The target was a transcriptional regulator of the IclR family from the Acinetobacter calcoaceticus/baumannii complex, represented by what may be a single domain: MQAGAKGVRPGWGIRQLSDISSPNISHEIRPFLYSLYEKTKETVDLSTLDDGTVLFLDRFISDQDIRSVPDVGIQYPAYSMANGKSLLSKLSNDDISALYAECILERKTSSTICDFNILIGQIKDIREGGFSYDIEEHAIGSCAIGLPLITNSKMNLAISVVS

Its binding site was a largely hydrophobic stretch of β-strands bordered by helices and loops. The starting design was an 83-residue helical minibinder: SRALREFRDLLRRVYERIEASDPDAPPIEDERRELRRAYDRVIDEIDDFDEELEEDPRVRRNIRRMKRGAKALIRFQLELLLA

Folding the sequences together gives this model.
Amino acid sequence: MQAGAKGVRPGWGIRQLSDISSPNISHEIRPFLYSLYEKTKETVDLSTLDDGTVLFLDRFISDQDIRSVPDVGIQYPAYSMANGKSLLSKLSNDDISALYAECILERKTSSTICDFNILIGQIKDIREGGFSYDIEEHAIGSCAIGLPLITNSKMNLAISVVS
Amino acid sequence: SRALREFRDLLRRVYERIEASDPDAPPIEDERRELRRAYDRVIDEIDDFDEELEEDPRVRRNIRRMKRGAKALIRFQLELLLA
């Protein structure tokens, strides 16, 4: 049955409503993200979690980073990214475990945290009021700090500054 | 850190209060002042971390950059609520 404007059950169109609200919240946050970029002169991003990877909703890329153009289709595994760790902190340990088969965390650099228990310890610290960090974990020469974002939205959001 | 946890817990309470629209709740100006005090405590805690105790100049520089980033993120979170 095709529902009118009123009386639509939650199960119908839920995925479409989530997609629509994702662009809307990014638009509302964008001026604040720009201000953060302008004040820091660093790459800044707003992101959400997509099945164990970071999905960038918006970002401003610094002049220093603009020459490091990311390849299209690059997957950004959350466990090696500051914003990703902030996003994982909203999940239970069981849910995090389900994202990574056999708790295997692929090494990206010599600094990547590949021990699942160490990762969970870092996530616990973030849940208990910490910043998230990426000290050359996904790429040598790249360091970032992030924070799980608190808003009136139920969407899992993180903000980070890359230096 | 305790200061960051307190700030974030207060943020959550303010968002819950706004959503609930409780007429018996304290005035919003009192909550704004409490938030700013909590924000200031986070800033003080970050500033109290003394990177000059690190021998390696590269480590000191990285810590300074992280401290600037941390302060900027907390400011971002506060400004997003107060907009």
């Amino acid at each position: 049955m095709q529902a009118g404007a009123k009386g639509v059950r939650p199960g119908w169109g839920i995925r479409q409503l989530s997609d629509i609200s994702s662009p809307n919240i990014s638009h509302e946050i964008r001026p604040f993200l720009y201000s953060l970029y302008e004040k820091t002169k660093e790459t800044v991003d707003l992101s959400t979690l997509d099945d164990g990877t970071v999905l960038f909703l918006d970002r401003f890329i610094s002049d220093q980073d603009i020459r490091s153009v990311p390849d299209v289709g690059i997957q950004y595994p959350a466990y090696s990214m500051a914003n990703g760790k902030s996003l994982l902190s909203k999940l239970s340990n069981d849910d995090i475990s389900a994202l990574y088969a056999e708790c295997i965390l692929e090494r990206k650099t010599s600094s990547t945290i590949c021990d699942f228990n160490i990762l969970i310890g870092q996530i616990k610290d973030i849940r208990e009021g910490g910043f998230s960090y990426d000290i050359e974990e996904h790429a040598i020469g790249s360091c970032a700090i992030g924070l799980p974002l608190i808003t009136n939205s139920k969407m899992n959001l993180a903000i980070s500054v890359v230096s | 850190s305790r200061a960051l946890r307190e700030f974030r817990d207060l943020l959550r309470r303010v968002y819950e209060r706004i959503e609930a629209s409780d007429p018996d709740a304290p005035p919003i100006e009192d909550e704004r002042r409490e938030l700013r005090r909590a924000y200031d405590r986070v800033i003080d805690e970050i500033d109290d971390f003394d990177e000059e105790l690190e021998e390696d100049p590269r480590v000191r520089r990285n810590i300074r950059r992280m401290k600037r980033g941390a302060k900027a993120l907390i400011r971002f979170q506060l400004e997003l609520l107060l907009a």

On the target, the strands presented Y133, C143–I150 and I159–V161, with loop residue F131 nearby and F32, L36 and K39 on an adjoining helix. The binder met this surface mainly through helices 1 and 3. All structures and effects on binding below were computed, and are plausible estimates rather than measurements. Each mutant was made from, and compared with, the best design so far, termed the baseline.

## Mutant 1: R8M/M66F/A70G/I74V

With R8M/M66F/A70G/I74V included, the binder was predicted to outbind the starting design. In helix 1, M8 kept the arginine's contact with target I150 and exchanged P148 for L147. In helix 3, F66 covered target Y133 and C143–I145, as methionine had, and also reached I135. G70 only grazed target F131, against which alanine had rested, while V74 preserved the isoleucine's contact with that ring. Better hydrophobic coverage may have helped, but no single swap could be credited. All four were carried into the new baseline.

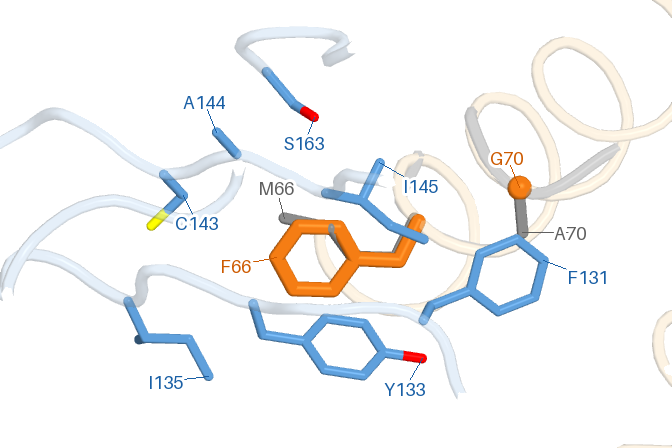
M66F and A70G near target F131, Y133 and I135, with the old binder laid onto the new pose (old side chains gray, new ones orange, target residues blue). Dashes in these pictures mark polar contacts in a single prediction; a bond that most other predictions lack is treated as absent in the text.

## Mutant 2: R12K/R17Y/F66A/L82K

Carrying R12K/R17Y/F66A/L82K, the binder was severely impaired in predicted binding. Where F66 had spread across the target's strands, alanine only brushed I145, and the binder shifted position. In helix 1, residue 12 moved from target I150 to E128, while residues 17 and 82 lost marginal contacts. Removal of the large hydrophobic side chain was a likely, though not isolated, cause.

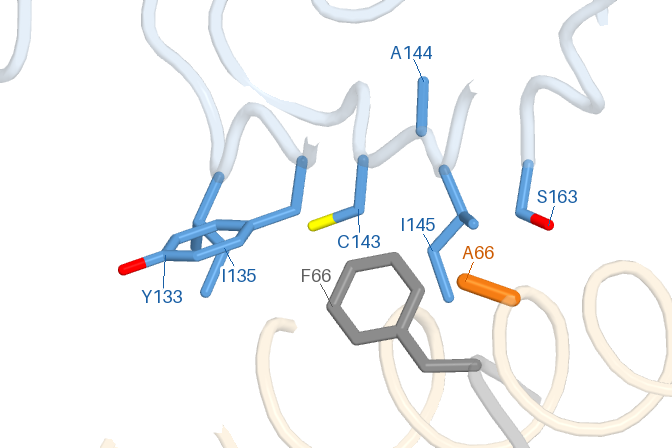
F66A beside target Y133, I135 and C143–I145.

## Mutant 3: I18L/A25P/R32K/F66M

The I18L/A25P/R32K/F66M combination left predicted affinity about where it was and was not adopted. M66 still lay against target C143–I145, although it lacked the ring's contacts with Y133 and I135. Elsewhere, L18 lost target I14, K32 lost the arginine's hydrogen bond to the backbone of target W12, and loop residue P25 settled against that tryptophan. Methionine thus appeared adequate at position 66, at least in this company.

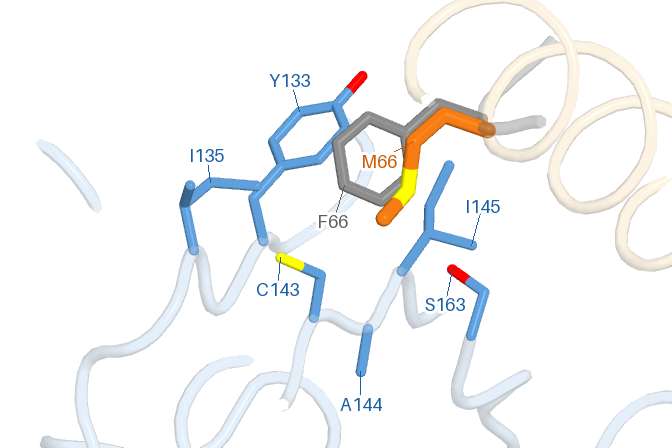
F66M beside target Y133, I135 and C143–I145.

## Mutant 4: R75E

With R75E in place, the binder was expected to track the baseline closely. This helix 3 swap replaced a like-charge encounter with target K39 by a salt bridge. The pairing looked favorable, but water can largely offset electrostatic gains at a protein surface, which may explain the lack of benefit. R75 was retained.

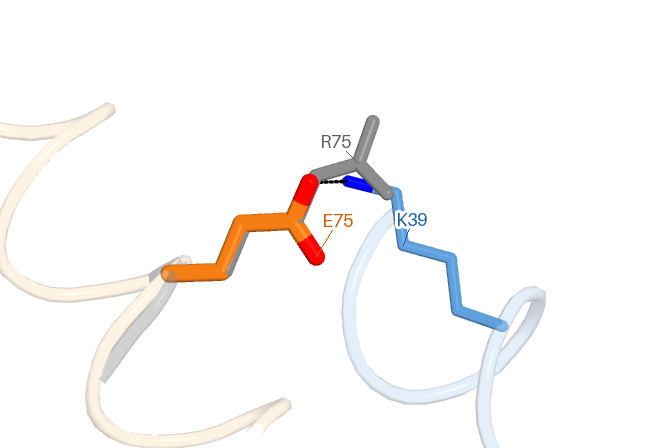
R75E and target K39.

## Mutant 5: S1R

Carrying S1R, the binder fell far below the baseline in computed binding. The N-terminal serine had formed a backbone-to-backbone hydrogen bond with target G129, whereas arginine merely skimmed E128, G129 and Y133. Although that bond involved no side chain, the bulkier residue presumably kept the terminus from approaching closely enough to form it.

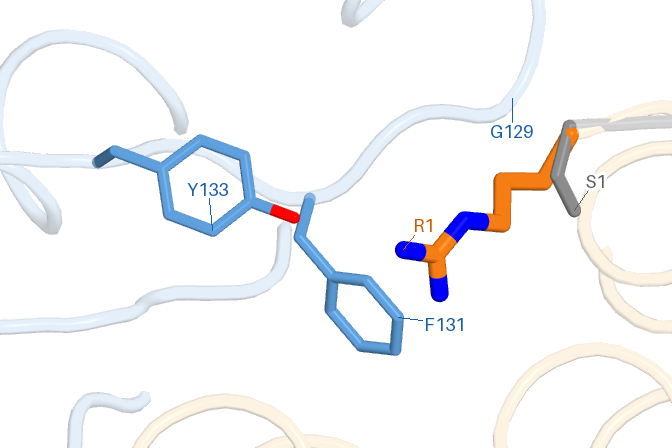
S1R near target G129, F131 and Y133.

## Mutant 6: P23D/F66S/L73G/L80Y

The P23D/F66S/L73G/L80Y swaps greatly weakened predicted affinity. The binder could not be placed reliably, so only the old contacts were informative. L73 had nestled among target F131, I145–L147 and I159–V161, F66 had covered the neighboring strand surface, and L80 had met F32 and L149. Loop residue P23 had no lasting partner. Stripping two large hydrophobic side chains from helix 3 probably hollowed out the interface.

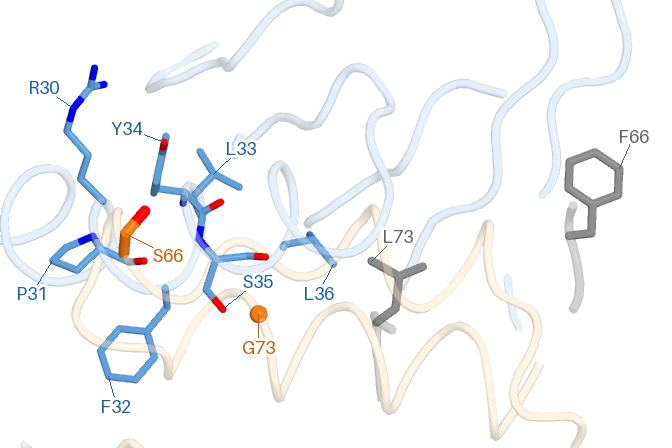
L73G and F66S laid onto the earlier design's pose, with target R30–L36.

## Mutant 7: S21D

With S21D included, modelled binding stayed close to the baseline. The helix 1 serine had only glanced off target R9, and aspartate formed no persistent contact despite its complementary charge. The swap was not kept.

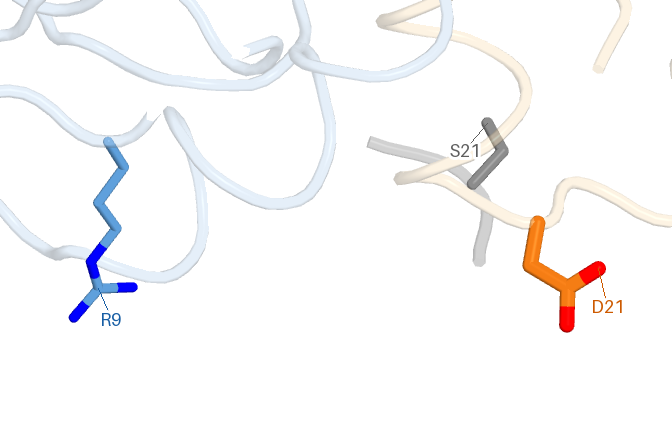
S21D and target R9.

## Mutant 8: I28M

Bearing I28M, the binder was essentially unchanged in predicted binding. The loop isoleucine had leaned on target W12 and I14, and methionine held on to neither, suggesting that these contacts with the target's N-terminal segment contributed little. I28 remained.

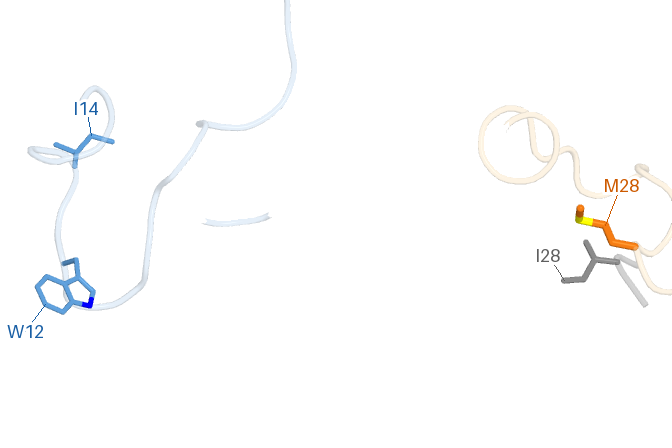
I28M near target W12 and I14.

## Mutant 9: F66P

F66P sharply reduced the expected affinity. The phenylalanine had covered target Y133, I135 and C143–I145, and with proline no dependable arrangement of the complex emerged. This single swap showed that position 66 was sensitive, but left two explanations open: proline offers much less hydrophobic surface, and, lacking a backbone NH, it may also have distorted helix 3.

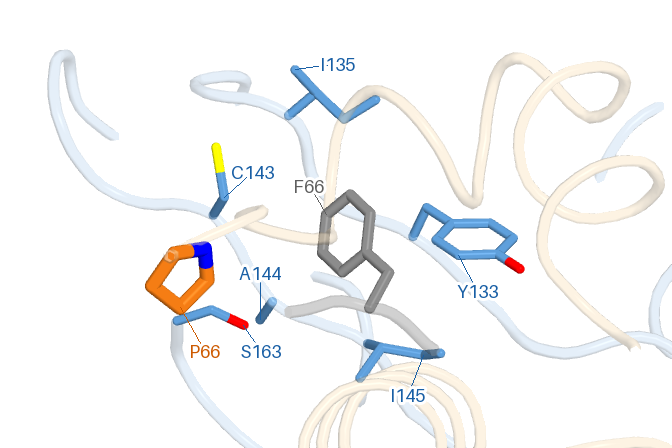
F66P laid onto the earlier design's pose, near target Y133, I135 and I145.

## Mutant 10: I18K

With I18K present, the binder was predicted to outbind the baseline. The helix 1 isoleucine had touched target I14, whereas lysine had no stable partner. Meanwhile, binder L80 gained contact with target I29. Losing I14 was unlikely to be the whole reason, since L18 had also lost it in mutant 3 without an overall gain. Helix 3 may have been seated slightly differently, but the contacts gave no clear explanation. I18K joined the baseline.

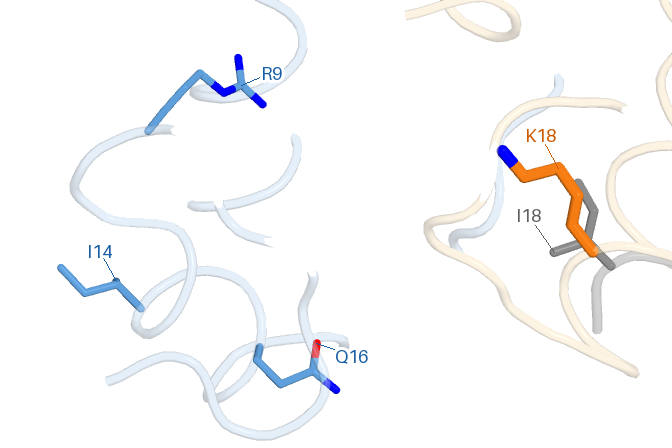
I18K near target R9, I14 and Q16.

## Mutant 11: R12E/D22M/V74N/Q77L

Carrying R12E/D22M/V74N/Q77L, the binder was heavily impaired in modelled binding, and its placement became uncertain. Previously, R12 and Q77 had both rested on target I150, Q77 had hydrogen-bonded to its backbone, and V74 had met F131, while D22 had no regular contact. A leucine side chain cannot form that bond, and polar asparagine is a poorer match for a phenyl ring, so either helix 3 swap could have contributed.

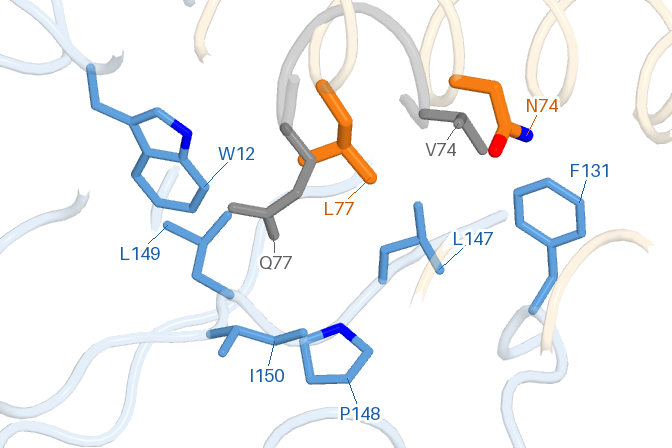
Q77L and V74N with target F131 and L147–I150.

## Mutant 12: D40G

D40G left computed affinity much as it was. Neither residue engaged the target consistently from this helix 2 position, and binder L80 lost its contact with target L149 at no evident cost. The swap was not carried forward.

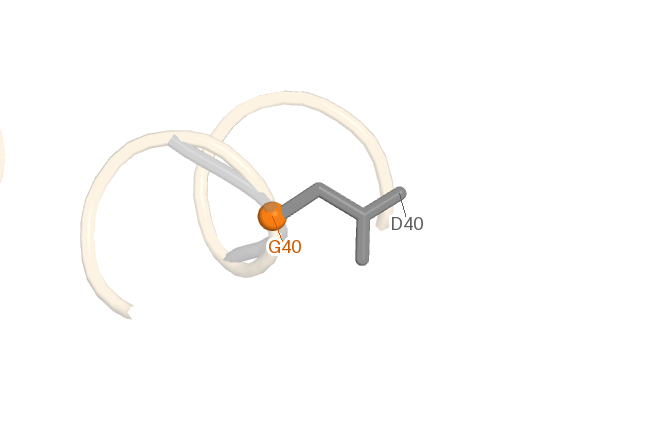
D40G, with no target residue near enough to be drawn.

## Mutant 13: L11W/F76A/Q77N/E79D

With L11W/F76A/Q77N/E79D included, the binder was expected to underperform the baseline by a wide margin. No trustworthy complex was obtained. F76 had linked target I29, F32 and L36 on the helix to L149 and I159 on the strands, a space alanine could hardly fill. Shortening Q77 and E79 may have broken their respective bonds to the target's I150 backbone and K39, while tryptophan may have crowded I150, which binder L11 had touched. These effects could not be separated.

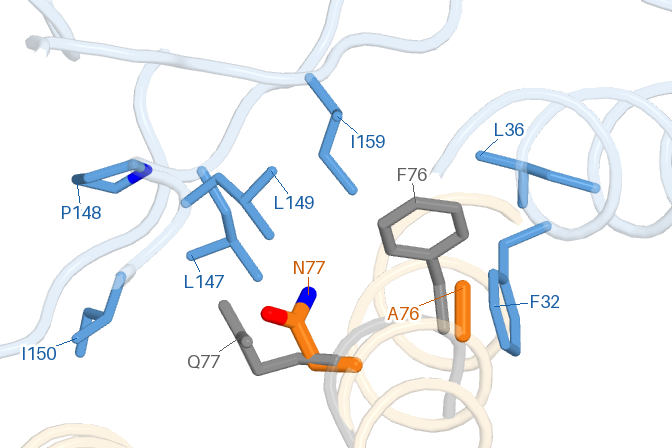
F76A and Q77N among target F32, L36, L149, I150 and I159.

## Mutant 14: E19D/I46R/R68T/Q77G

Carrying E19D/I46R/R68T/Q77G, the binder was impaired in predicted binding. G77 lost both the hydrogen bond and the packing with target I150, and residue 46 in helix 2 no longer met target F131. Positions 19 and 68 had little or no contact before or after. Binder R58 gained target I135, while L80 lost I29. The changes at 46 and 77 seemed the likeliest causes.

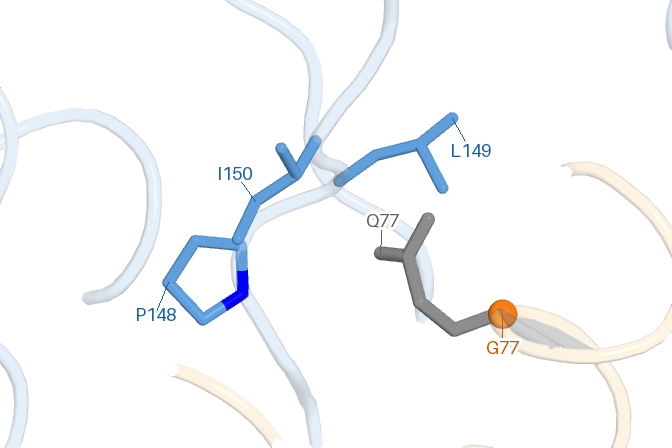
Q77G beside target P148, L149 and I150.

## Mutant 15: R65Y

R65Y made little difference to predicted affinity. In helix 3, tyrosine kept the arginine's contact with target S163, reached E42 and hydrogen-bonded to the backbone of V162 and S163. These additions perhaps only replaced bonds to water, and R65 stayed.

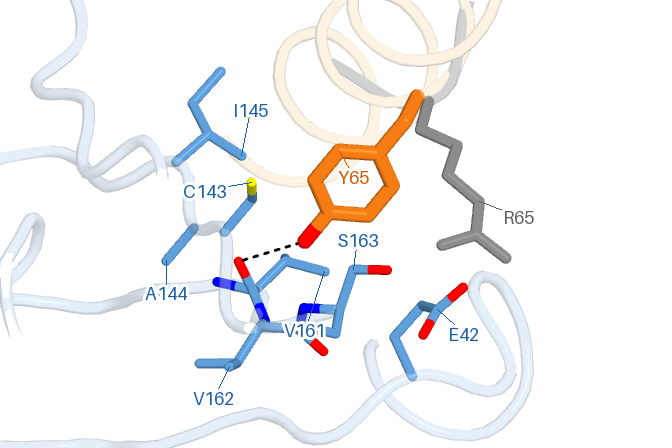
R65Y near target E42, V162 and S163.

## Mutant 16: L11Q/R12W/D22F/I46P

With L11Q/R12W/D22F/I46P in place, the binder was predicted to fall well short of the baseline. Residues 11 and 12 both still met target I150, the new tryptophan also reached K90, and position 22 remained unengaged. P46, however, lost target F131. New salt bridges from binder E19 and R65 to target K154 and E42 did not compensate. Proline may have disturbed helix 2, and glutamine probably suited the hydrophobic I150 less than leucine had.

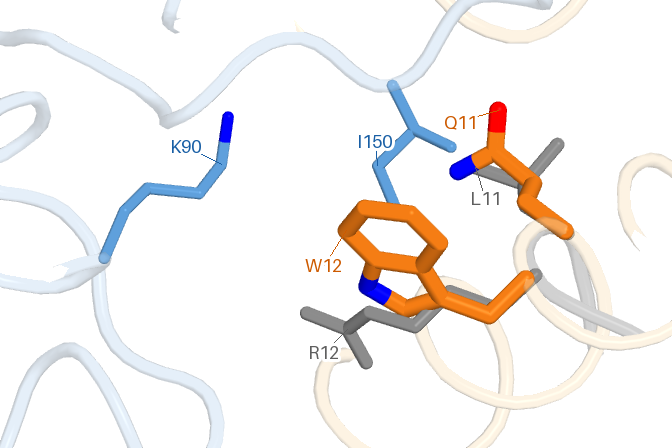
R12W and L11Q near target K90 and I150.

## Mutant 17: L4P/D22N/F66M/L73K

Bearing L4P/D22N/F66M/L73K, the binder was much poorer in computed binding. Of leucine's broad footprint on the strands, K73 kept only a faint touch on target I159. In helix 1, P4 retained target G129 but lost G130, F131 and L147. M66 reached only target Y133 and I145, and position 22 stayed free. The binder moved, bringing N62 against target C143 while giving up the S1 hydrogen bond and the contacts of V74 with F131 and L80 with I29. Because mutant 3 had tolerated M66, a charge on the hydrophobic strands and a proline in helix 1 were the stronger suspects.

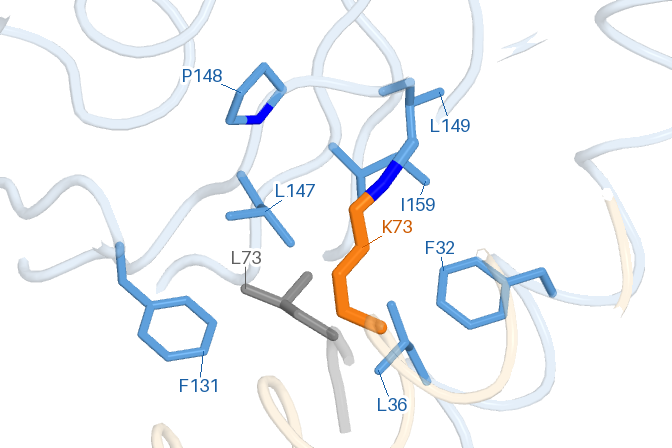
L73K among target F131, L147, L149 and I159.

## Mutant 18: R5A

R5A left the expected affinity essentially intact. The helix 1 arginine had lain against target E128, whereas alanine scarcely reached E128 and G129, so the long side chain appeared dispensable. The baseline was kept.

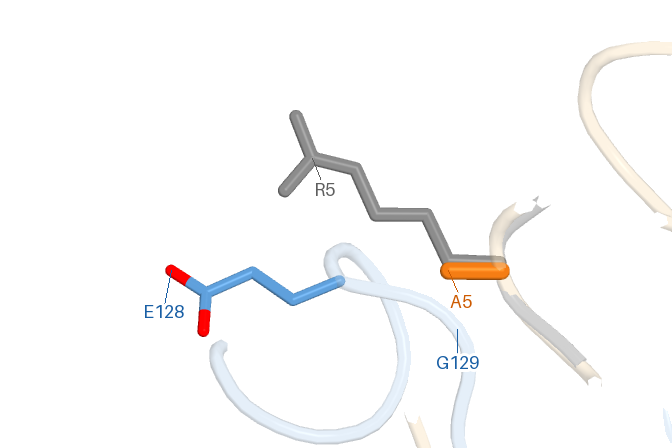
R5A near target E128 and G129.

## The resulting design and the target's preferences

The best design overall carried R8M/I18K/M66F/A70G/I74V. Its interface was modelled with confidence, and it was predicted to bind better than the starting design. Its sequence was: SRALREFMDLLRRVYERKEASDPDAPPIEDERRELRRAYDRVIDEIDDFDEELEEDPRVRRNIRRFKRGGKALVRFQLELLLA

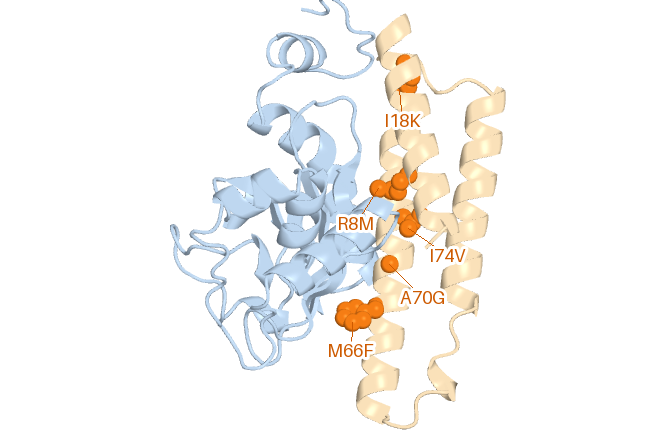
The final complex, with the target pale blue, the binder pale orange and side chains differing from the start as orange spheres.

The predictions favored a hydrophobic face on binder helix 3: phenylalanine, or possibly methionine, at 66 over target C143–I145, leucine at 73 on the strands, and phenylalanine at 76 between the strands and the helix bearing F32. They also favored serine over arginine at position 1, preserving the backbone bond to target G129, and glutamine at 77 to reach the backbone of target I150. Nonpolar binder residues 4, 46 and 74 around target F131, and 8 and 11 beside I150, completed the surface. Of these positions, only 1 and 66 were tested alone, so the other preferences remained inferences from combined swaps. Lysine at 18 was also favored, for reasons that were unclear.

The predictions disfavored mutants that placed very small, polar or charged residues at 66, 73 or 76, or proline at helical interface positions. Extra salt bridges or hydrogen bonds at the periphery brought no clear predicted gain.